Interviewer: The target is the archaeal large ribosomal subunit protein eL24: MATKTCSFCGSRIEPGTGTLFVRKDGTLFYFCSRKCQTNMFKLGRAPRRTKWTNEYHTIKGMRKQAPKA

The starting antibody Fv is: VH: QVQLVQSGAEVKKPGSSVKVSCKASGGNFSTFALGWVRQAPGQGLEWVGSVIVVFDTTNYARKFQGRVTITADKSSNIAYMELTSLRFEDTAVYYCARLEAMYDFSKGSPPYQDIYVWGQGTTVTVSS VL: QSALTQPPSASGSPGQSVTISCTGTYNNIGGYNYVSWYQQHAGKVPKLMIFETSKRSSGVPDRFSGSKSGNTASLTVSGLQAEDEADYYCSSYDDSESTEVFGGGTKLTVL

Predicted structure:
């Protein structure tokens, strides 16, 4: 069974839990909690700019590396 | 743009079955949420059920559980609704629909489903 | 019988406002903020007008507005025009049915 990760915070989603959102354009979003759903859709926050998400810390680590060309 | 084209009208006897097809064009069918809604002559709209294609996750209205099967064939981009043990009150126009949907895995149900694209409808008449 | 109760008819003159109610329970409208409204002209497929209780679907004029209070959702059509004459259906998720349910529909007549 494929492991699902939250589209907002990046945390692993336990099988049989969470929420799938199917947008009309066919984009799929998985949420571990209402907090993550609310942050993305109602508050308009981006994972990359929200400190408690995995994407934020991944991008922060990448910015410490080599300068761009 | 996504378009939904349904199979033609059907006349069926009580006790028989009908299988209505809905061919999707445009978009990525495997990521679709698809629904089925019916409307009896002169009556209102009624949910039949839905499927999220990628996970083959179905939800059926309680009235139809045990009599309806909704499937989707990714290779042909066709969804199907089959209704068995037909009764006179099943006479209706059956619409397939492209949905924006939310599915709660712990409840096993979709907390909301909104219809953004409608098929043209398939008239099913149950008559002896 | 529908789990959501709508008046069978409503009417208004051009330029007036008409409000169509949709009454449910705590198991549907009262417990969820996902009320939708569909417009259906005679002989046509329905069209989504309002979603998430108060959001207008793309291309829907701002004279259509939705709201709810407790167990009752409302669709208000202001500046009534002849083309607004249609059947209107509300919908909401219902805990006891574990799916969406529709109201019985309201025939709006423009006098």
């Amino acid at each position: 069974m494929a492991t699902k990760t939250c589209s907002f915070c990046g945390s692993r989603i336990e099988p049989g839990t969470g929420t799938l959102f199917v947008r009309k354009d066919g984009t799929l979003f998985y949420f571990c909690s209402r907090k993550c759903q609310t942050n993305m859709f109602k508050l308009g926050r981006a994972p990359r700019r929200t400190k408690w998400t995995n994407e934020y810390h991944t991008i922060k680590g990448m910015r410490k590396q080599a300068p761009k060309a | 743009q996504v378009q939904l084209v349904q199979s033609g009208a059907e006349v069926k006897k009580p006790g028989s079955s009908v299988k209505v097809s809905c061919k999707a064009s445009g978009g990525n069918f495997s990521t679709f949420a698809l629904g089925w809604v019916r409307q009896a002559p002169g009556q209102g709209l009624e949910w039949v059920g839905s499927v999220i294609v990628v996970f083959d996750t179905t939800n059926y209205a309680r009235k139809f559980q045990g009599r309806v099967t909704i499937t989707a064939d990714k290779s042909s981009n066709i969804a199907y609704m089959e209704l068995t043990s037909l009764r006179f009150e099943d006479t209706a126009v059956y619409y397939c629909a492209r949905l924006e949907a939310m599915y709660d895995f712990s409840k096993g149900s979709p907390p909301y489903q909104d219809i953004y694209v409608w098929g043209q409808g398939t008239t099913v008449t149950v008559s002896s | 019988q529908s789990a959501l109760t709508q008046p069978p008819s409503a009417s208004g003159s051009p330029g007036q406002s008409v409000t169509i109610s949709c009454t449910g329970t705590y198991n549907n409208i009262g417990g969820y903020n996902y009320v939708s409204w569909y417009q259906q002209h005679a002989g046509k497929v329905p069209k989504l007008m309002i979603f998430e209780t108060s959001k207008r679907s793309s291309g829907v004029p701002d004279r259509f507005s939705g709201s709810k209070s407790g167990n009752t959702a409302s669709l208000t059509v202001s500046g009534l025009q002849a083309e607004d004459e249609a059947d209107y259906y509300c919908s909401s998720y219902d805990d006891s049915e574990s799916t969406e349910v529709f109201g019985g529909g309201t025939k709006l007549t423009v006098l």

Designer: Every structure and binding outcome here is a computed prediction, not a measurement.

Interviewer: Numbering each chain sequentially, is the mutant with heavy-chain F32M and M102L predicted to be a stronger binder?

Designer: Yes, stronger, and it becomes the reference. Position 32, in CDR-H1, only grazes target V22 either way. In CDR-H3, L102 keeps methionine's packing on target F21 and Q37 but loses T19, which heavy-chain D104 picks up. Neither mutation can take the credit alone.

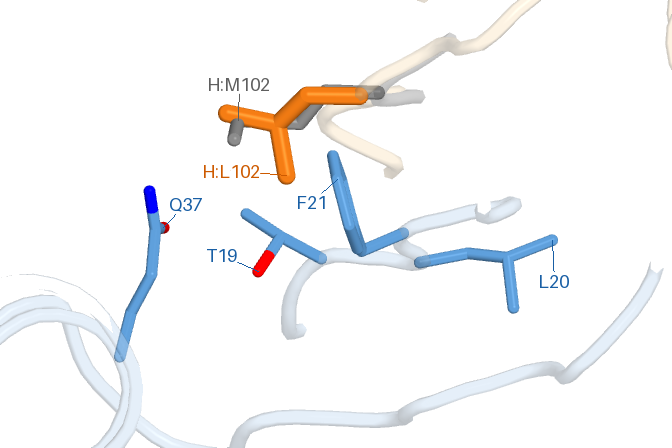
Heavy-chain M102L beside target T19, L20, F21 and Q37, with the old side chain gray, the new one orange and target residues blue. Only one of the repeated predictions is pictured each time, with dashes for its possible hydrogen bonds; a bond that most other predictions lack is treated as absent in the text.

Interviewer: Is heavy-chain P111L an upgrade?

Designer: Yes, a predicted upgrade, and it carries forward. Neither residue makes steady target contact from this CDR-H3 position, so contacts don't explain the gain. Removing proline's rigid ring might let the loop settle differently.

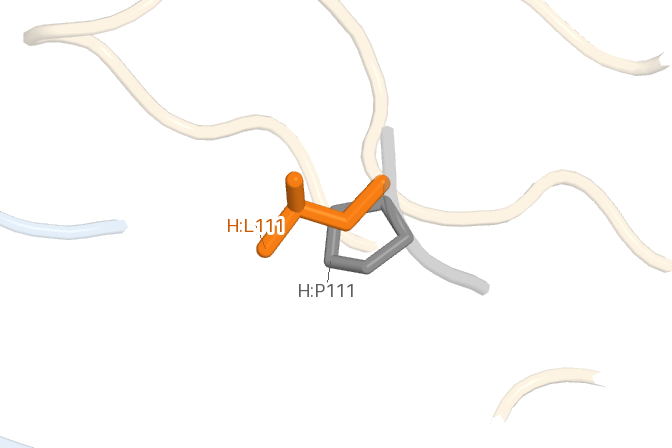
Heavy-chain P111L, with no target residue close enough to draw.

Interviewer: Is heavy-chain S106G expected to strengthen or weaken binding?

Designer: Neither; predicted binding stays about the same, so serine remains. Both residues form a backbone-to-backbone hydrogen bond with target G16, which needs no side chain.

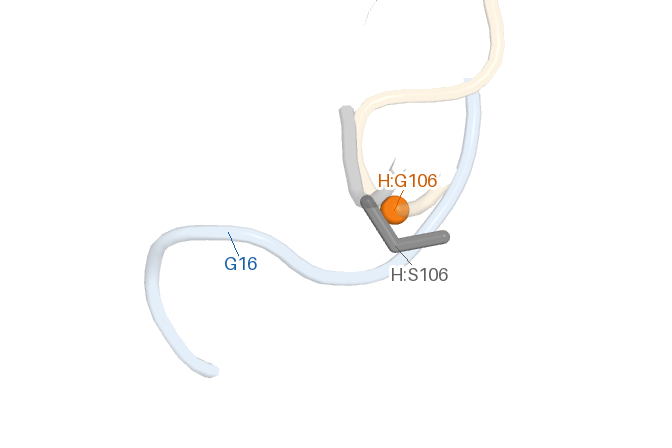
Heavy-chain S106G beside target G16.

Interviewer: Tell me plainly whether heavy-chain F55L helps or harms binding.

Designer: It helps in the prediction, giving a new reference. In CDR-H2, phenylalanine packs against target K4, L20 and Y30, whereas leucine reaches only L20. Heavy-chain I52 also loses its contact with L20. Those losses don't explain an improvement, though a smaller hydrophobic side chain may fit more comfortably.

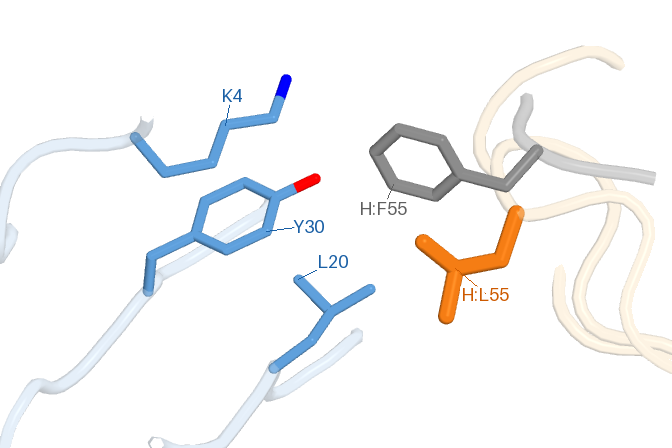
Heavy-chain F55L among target K4, L20 and Y30.

Interviewer: What verdict would you give heavy-chain Y112L?

Designer: Neutral; predicted binding is flat, and tyrosine stays. Its CDR-H3 ring rests against target F21, while leucine finds no steady contact. That aromatic pairing seems to contribute little.

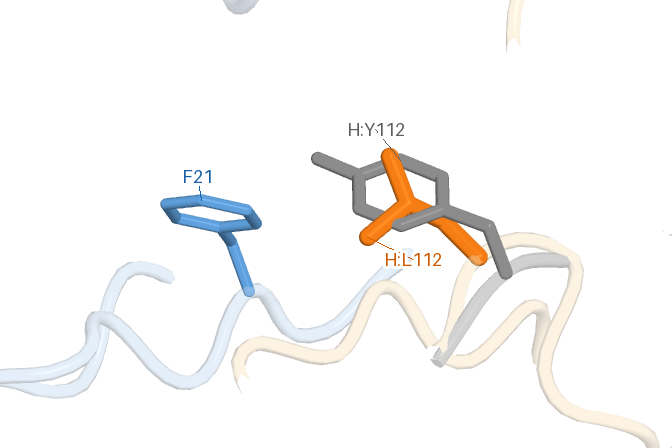
Heavy-chain Y112L near target F21.

Interviewer: Relative to the reference, is the mutant with heavy-chain A33L and D104H tighter or looser?

Designer: Much looser, as modelled, so both are dropped. Position 33 in CDR-H1 still packs on target V22, and 104 in CDR-H3 on T19, but heavy-chain V54 loses target L28. The bulkier leucine might push the surfaces apart, or replacing aspartate's negative charge with a ring might disturb CDR-H3. This pair can't separate those possibilities.

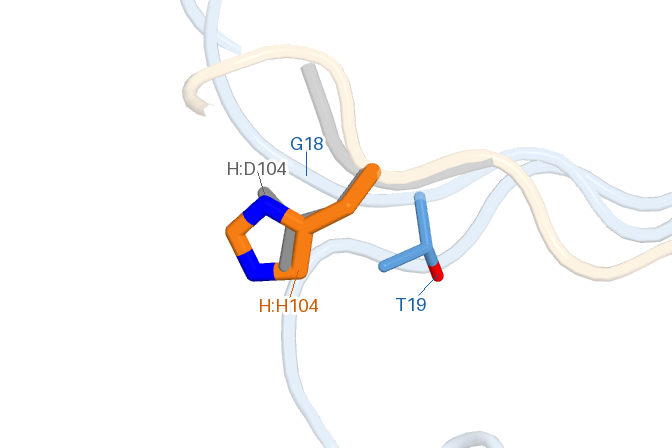
Heavy-chain D104H beside target G18 and T19.

Interviewer: Does combining heavy-chain S106G and Y112N make a stronger binder?

Designer: No, it is predicted to bind about as well, and the reference stands. Glycine again keeps the backbone bond to target G16, while the small, polar asparagine gives up tyrosine's contact with F21. Both original side chains appear dispensable, even together.

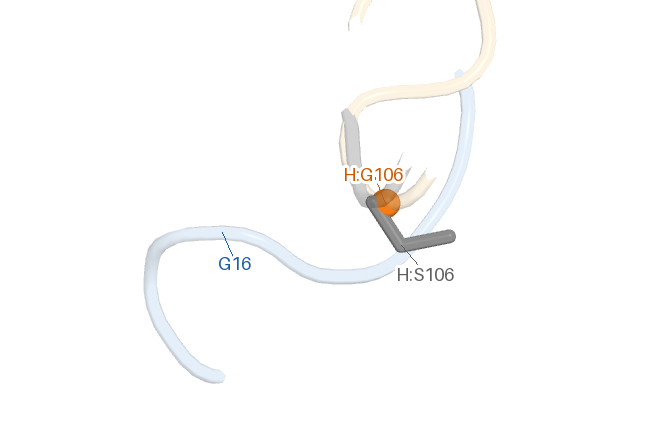
Heavy-chain S106G from the double mutant, beside target G16.

Interviewer: Is heavy-chain A101V an upgrade?

Designer: More of a sidegrade in the prediction, so alanine stays. This CDR-H3 position keeps its backbone-to-backbone hydrogen bond with target V22, though heavy-chain A33 no longer packs on that residue. Valine's branching suits an extended backbone but brings no evident benefit here.

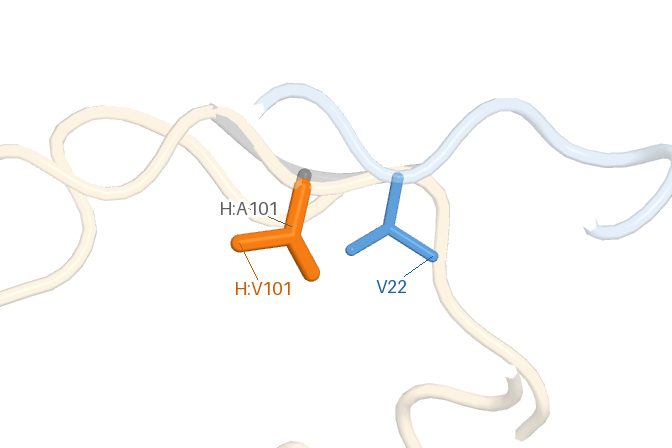
Heavy-chain A101V beside target V22.

Interviewer: Are heavy-chain D104T and F105Q together predicted to strengthen or weaken binding?

Designer: To weaken it greatly, and neither is kept. F105 lies across target G16 through L20 and against Y30, with a backbone bond to G18. Glutamine keeps that bond and adds one to the T17 backbone, but its packing shrinks to G18, T19 and Y30. T104 only brushes G18 and T19, where aspartate packed on T19, and heavy-chain Y103 gains contact with target V22. A new hydrogen bond may be poor compensation for a broad hydrophobic ring, although losing aspartate could also be responsible.

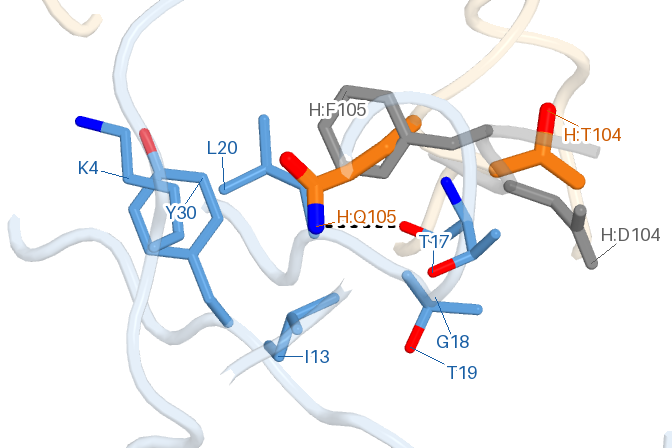
Heavy-chain F105Q and D104T among target K4, I13, T17, G18, T19, L20 and Y30.

Interviewer: Does heavy-chain Y103F help or harm?

Designer: Neither, really, by the prediction, so tyrosine remains. Both residues bond backbone to backbone with target L20, and the hydroxyl that phenylalanine lacks plays no part in that bond.

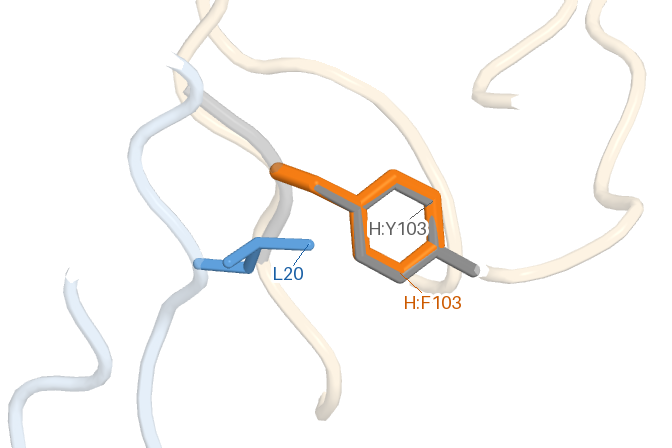
Heavy-chain Y103F beside target L20.

Interviewer: What is your verdict on heavy-chain L99R with F105H?

Designer: Very unfavourable; predicted binding falls sharply, and the reference stands. In CDR-H3, L99 just grazes target V22, while F105 covers G16 through L20 and Y30. The mutant has no reliable modelled placement on the target, so its contacts are unknown. A charged arginine could disrupt the loop's base, or the more polar histidine could be a poor substitute for phenylalanine.

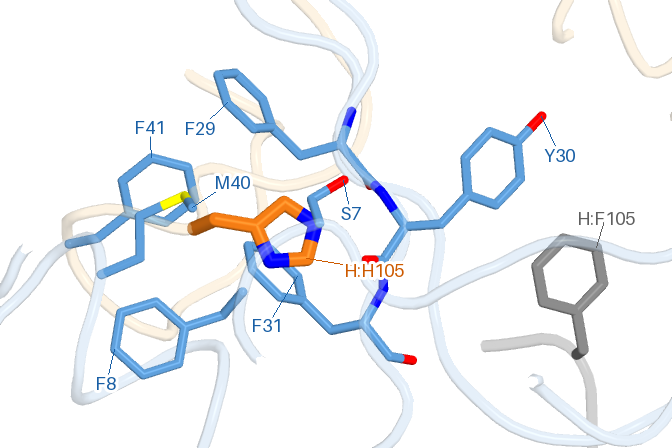
Heavy-chain F105H, with the mutant laid onto the reference pose and target S7, F8, F29, Y30, F31, M40 and F41 drawn.

Interviewer: Is the light-chain Y34H mutant tighter or looser than the reference?

Designer: Neither; computed affinity roughly matches, and it isn't adopted. The CDR-L1 tyrosine only skims R34 on a target helix, and histidine makes no steady contact. There seems to be little to lose there.

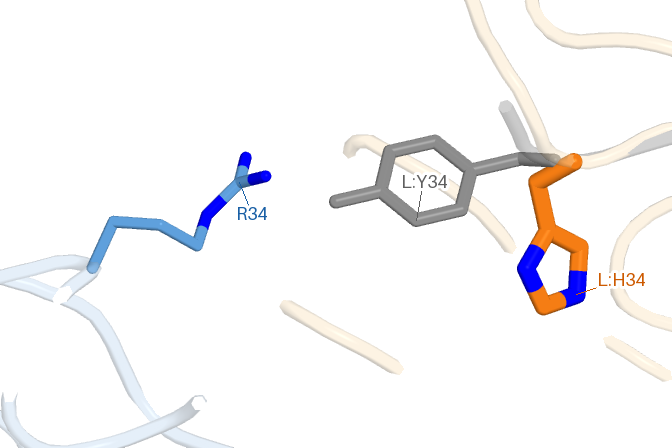
Light-chain Y34H near target R34.

Interviewer: Is the mutant with heavy-chain V54Y and Y112V a stronger binder?

Designer: No, it is expected to bind about as well, so neither carries forward. In CDR-H2, the larger tyrosine packs on target L28 as valine does, suggesting room to spare. V112 loses target F21, as the leucine and asparagine there do.

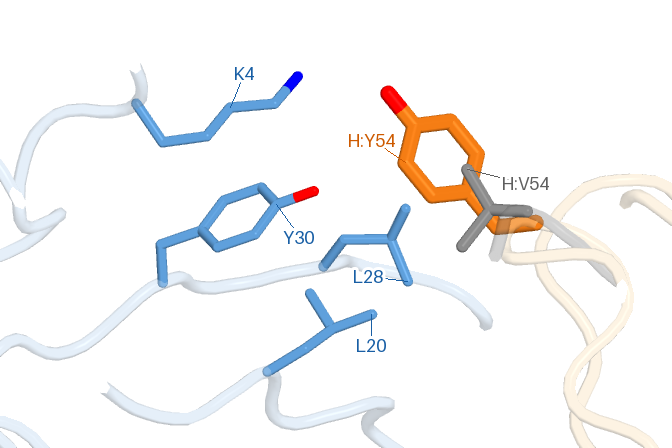
Heavy-chain V54Y among target K4, L20, L28 and Y30.

Interviewer: Is light-chain Y34P an upgrade?

Designer: It is a predicted sidegrade, leaving the reference unchanged. Proline loses the faint touch on target R34. With substitutes as different as histidine and proline tolerated, this position looks peripheral to binding.

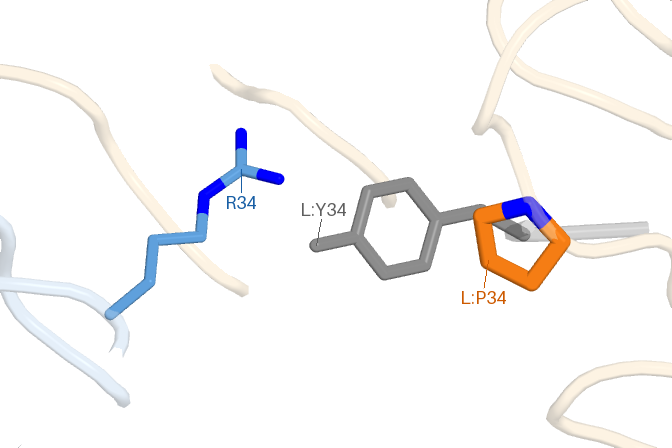
Light-chain Y34P near target R34.

Interviewer: Would heavy-chain L102M strengthen or weaken binding?

Designer: Neither; predicted binding holds about level, and leucine stays. In the current reference it packs on target T19 as well as F21 and Q37, and the restored methionine does likewise. Either hydrophobic side chain seems to suit this patch. That hints that F32M mattered in the first mutant, but other positions have changed since.

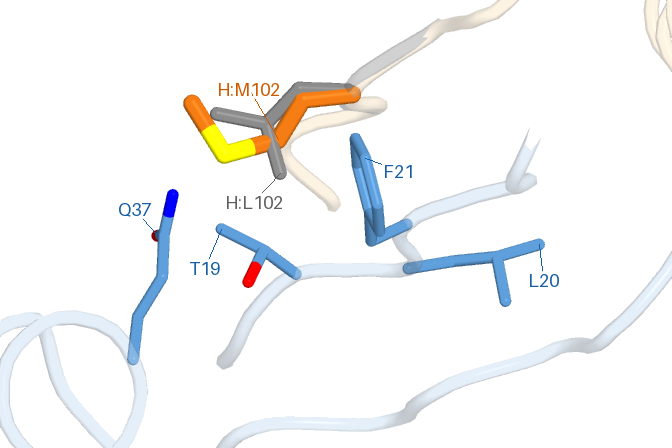
Heavy-chain L102M beside target T19, L20, F21 and Q37.

Interviewer: Does heavy-chain M32R help or harm?

Designer: Neither, according to the prediction, so methionine stays. It only grazes target V22, whereas arginine hydrogen-bonds to the backbones of K24 and D25 and packs on G26. The cost of pulling a charged group away from water may offset those bonds.

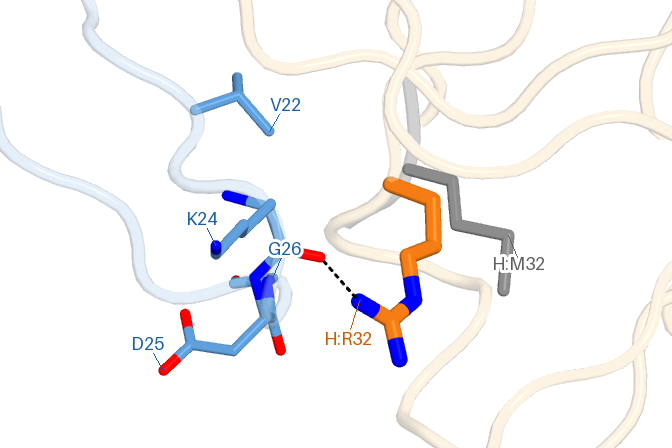
Heavy-chain M32R among target V22, K24, D25 and G26.

Interviewer: Which design is best overall?

Designer: The one carrying heavy-chain F32M, F55L, M102L and P111L. Its predicted binding is far better than that of the starting design, with moderate confidence in the modelled interface.

Its sequence is: VH: QVQLVQSGAEVKKPGSSVKVSCKASGGNFSTMALGWVRQAPGQGLEWVGSVIVVLDTTNYARKFQGRVTITADKSSNIAYMELTSLRFEDTAVYYCARLEALYDFSKGSPLYQDIYVWGQGTTVTVSS VL: QSALTQPPSASGSPGQSVTISCTGTYNNIGGYNYVSWYQQHAGKVPKLMIFETSKRSSGVPDRFSGSKSGNTASLTVSGLQAEDEADYYCSSYDDSESTEVFGGGTKLTVL

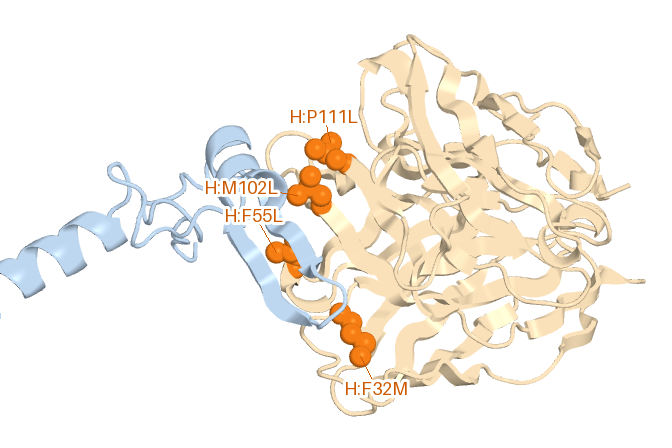
The whole final complex, with the target pale blue, the binder pale orange and side chains that differ from the start as orange spheres.

Interviewer: What does this target want from a binder?

Designer: The predictions favor a heavy-chain CDR-H3 running along the target's strand and adjoining loop. Heavy-chain A101, Y103, F105 and S106 pair their backbones with target V22, L20, G18 and G16, respectively, and the side chains at 101, 103 and 106 tolerate modest changes. Heavy-chain R98, E100 and Y116 hydrogen-bond to the target's K24 backbone, and T31 to that of G26, though none of these is tested by mutation.

For heavy-chain packing, the predictions favor leucine or methionine at 102 against target F21, and leucine over phenylalanine at 55 against L20. Away from the target, leucine is preferred to proline at 111. Heavy-chain 112 and light-chain 34 are permissive.

It looks safest to keep the heavy chain's small A33, hydrophobic L99, acidic D104 and aromatic F105. Avoid A33L with D104H, D104T with F105Q, and L99R with F105H, remembering that these large predicted losses belong to pairs and can't be pinned on single mutations.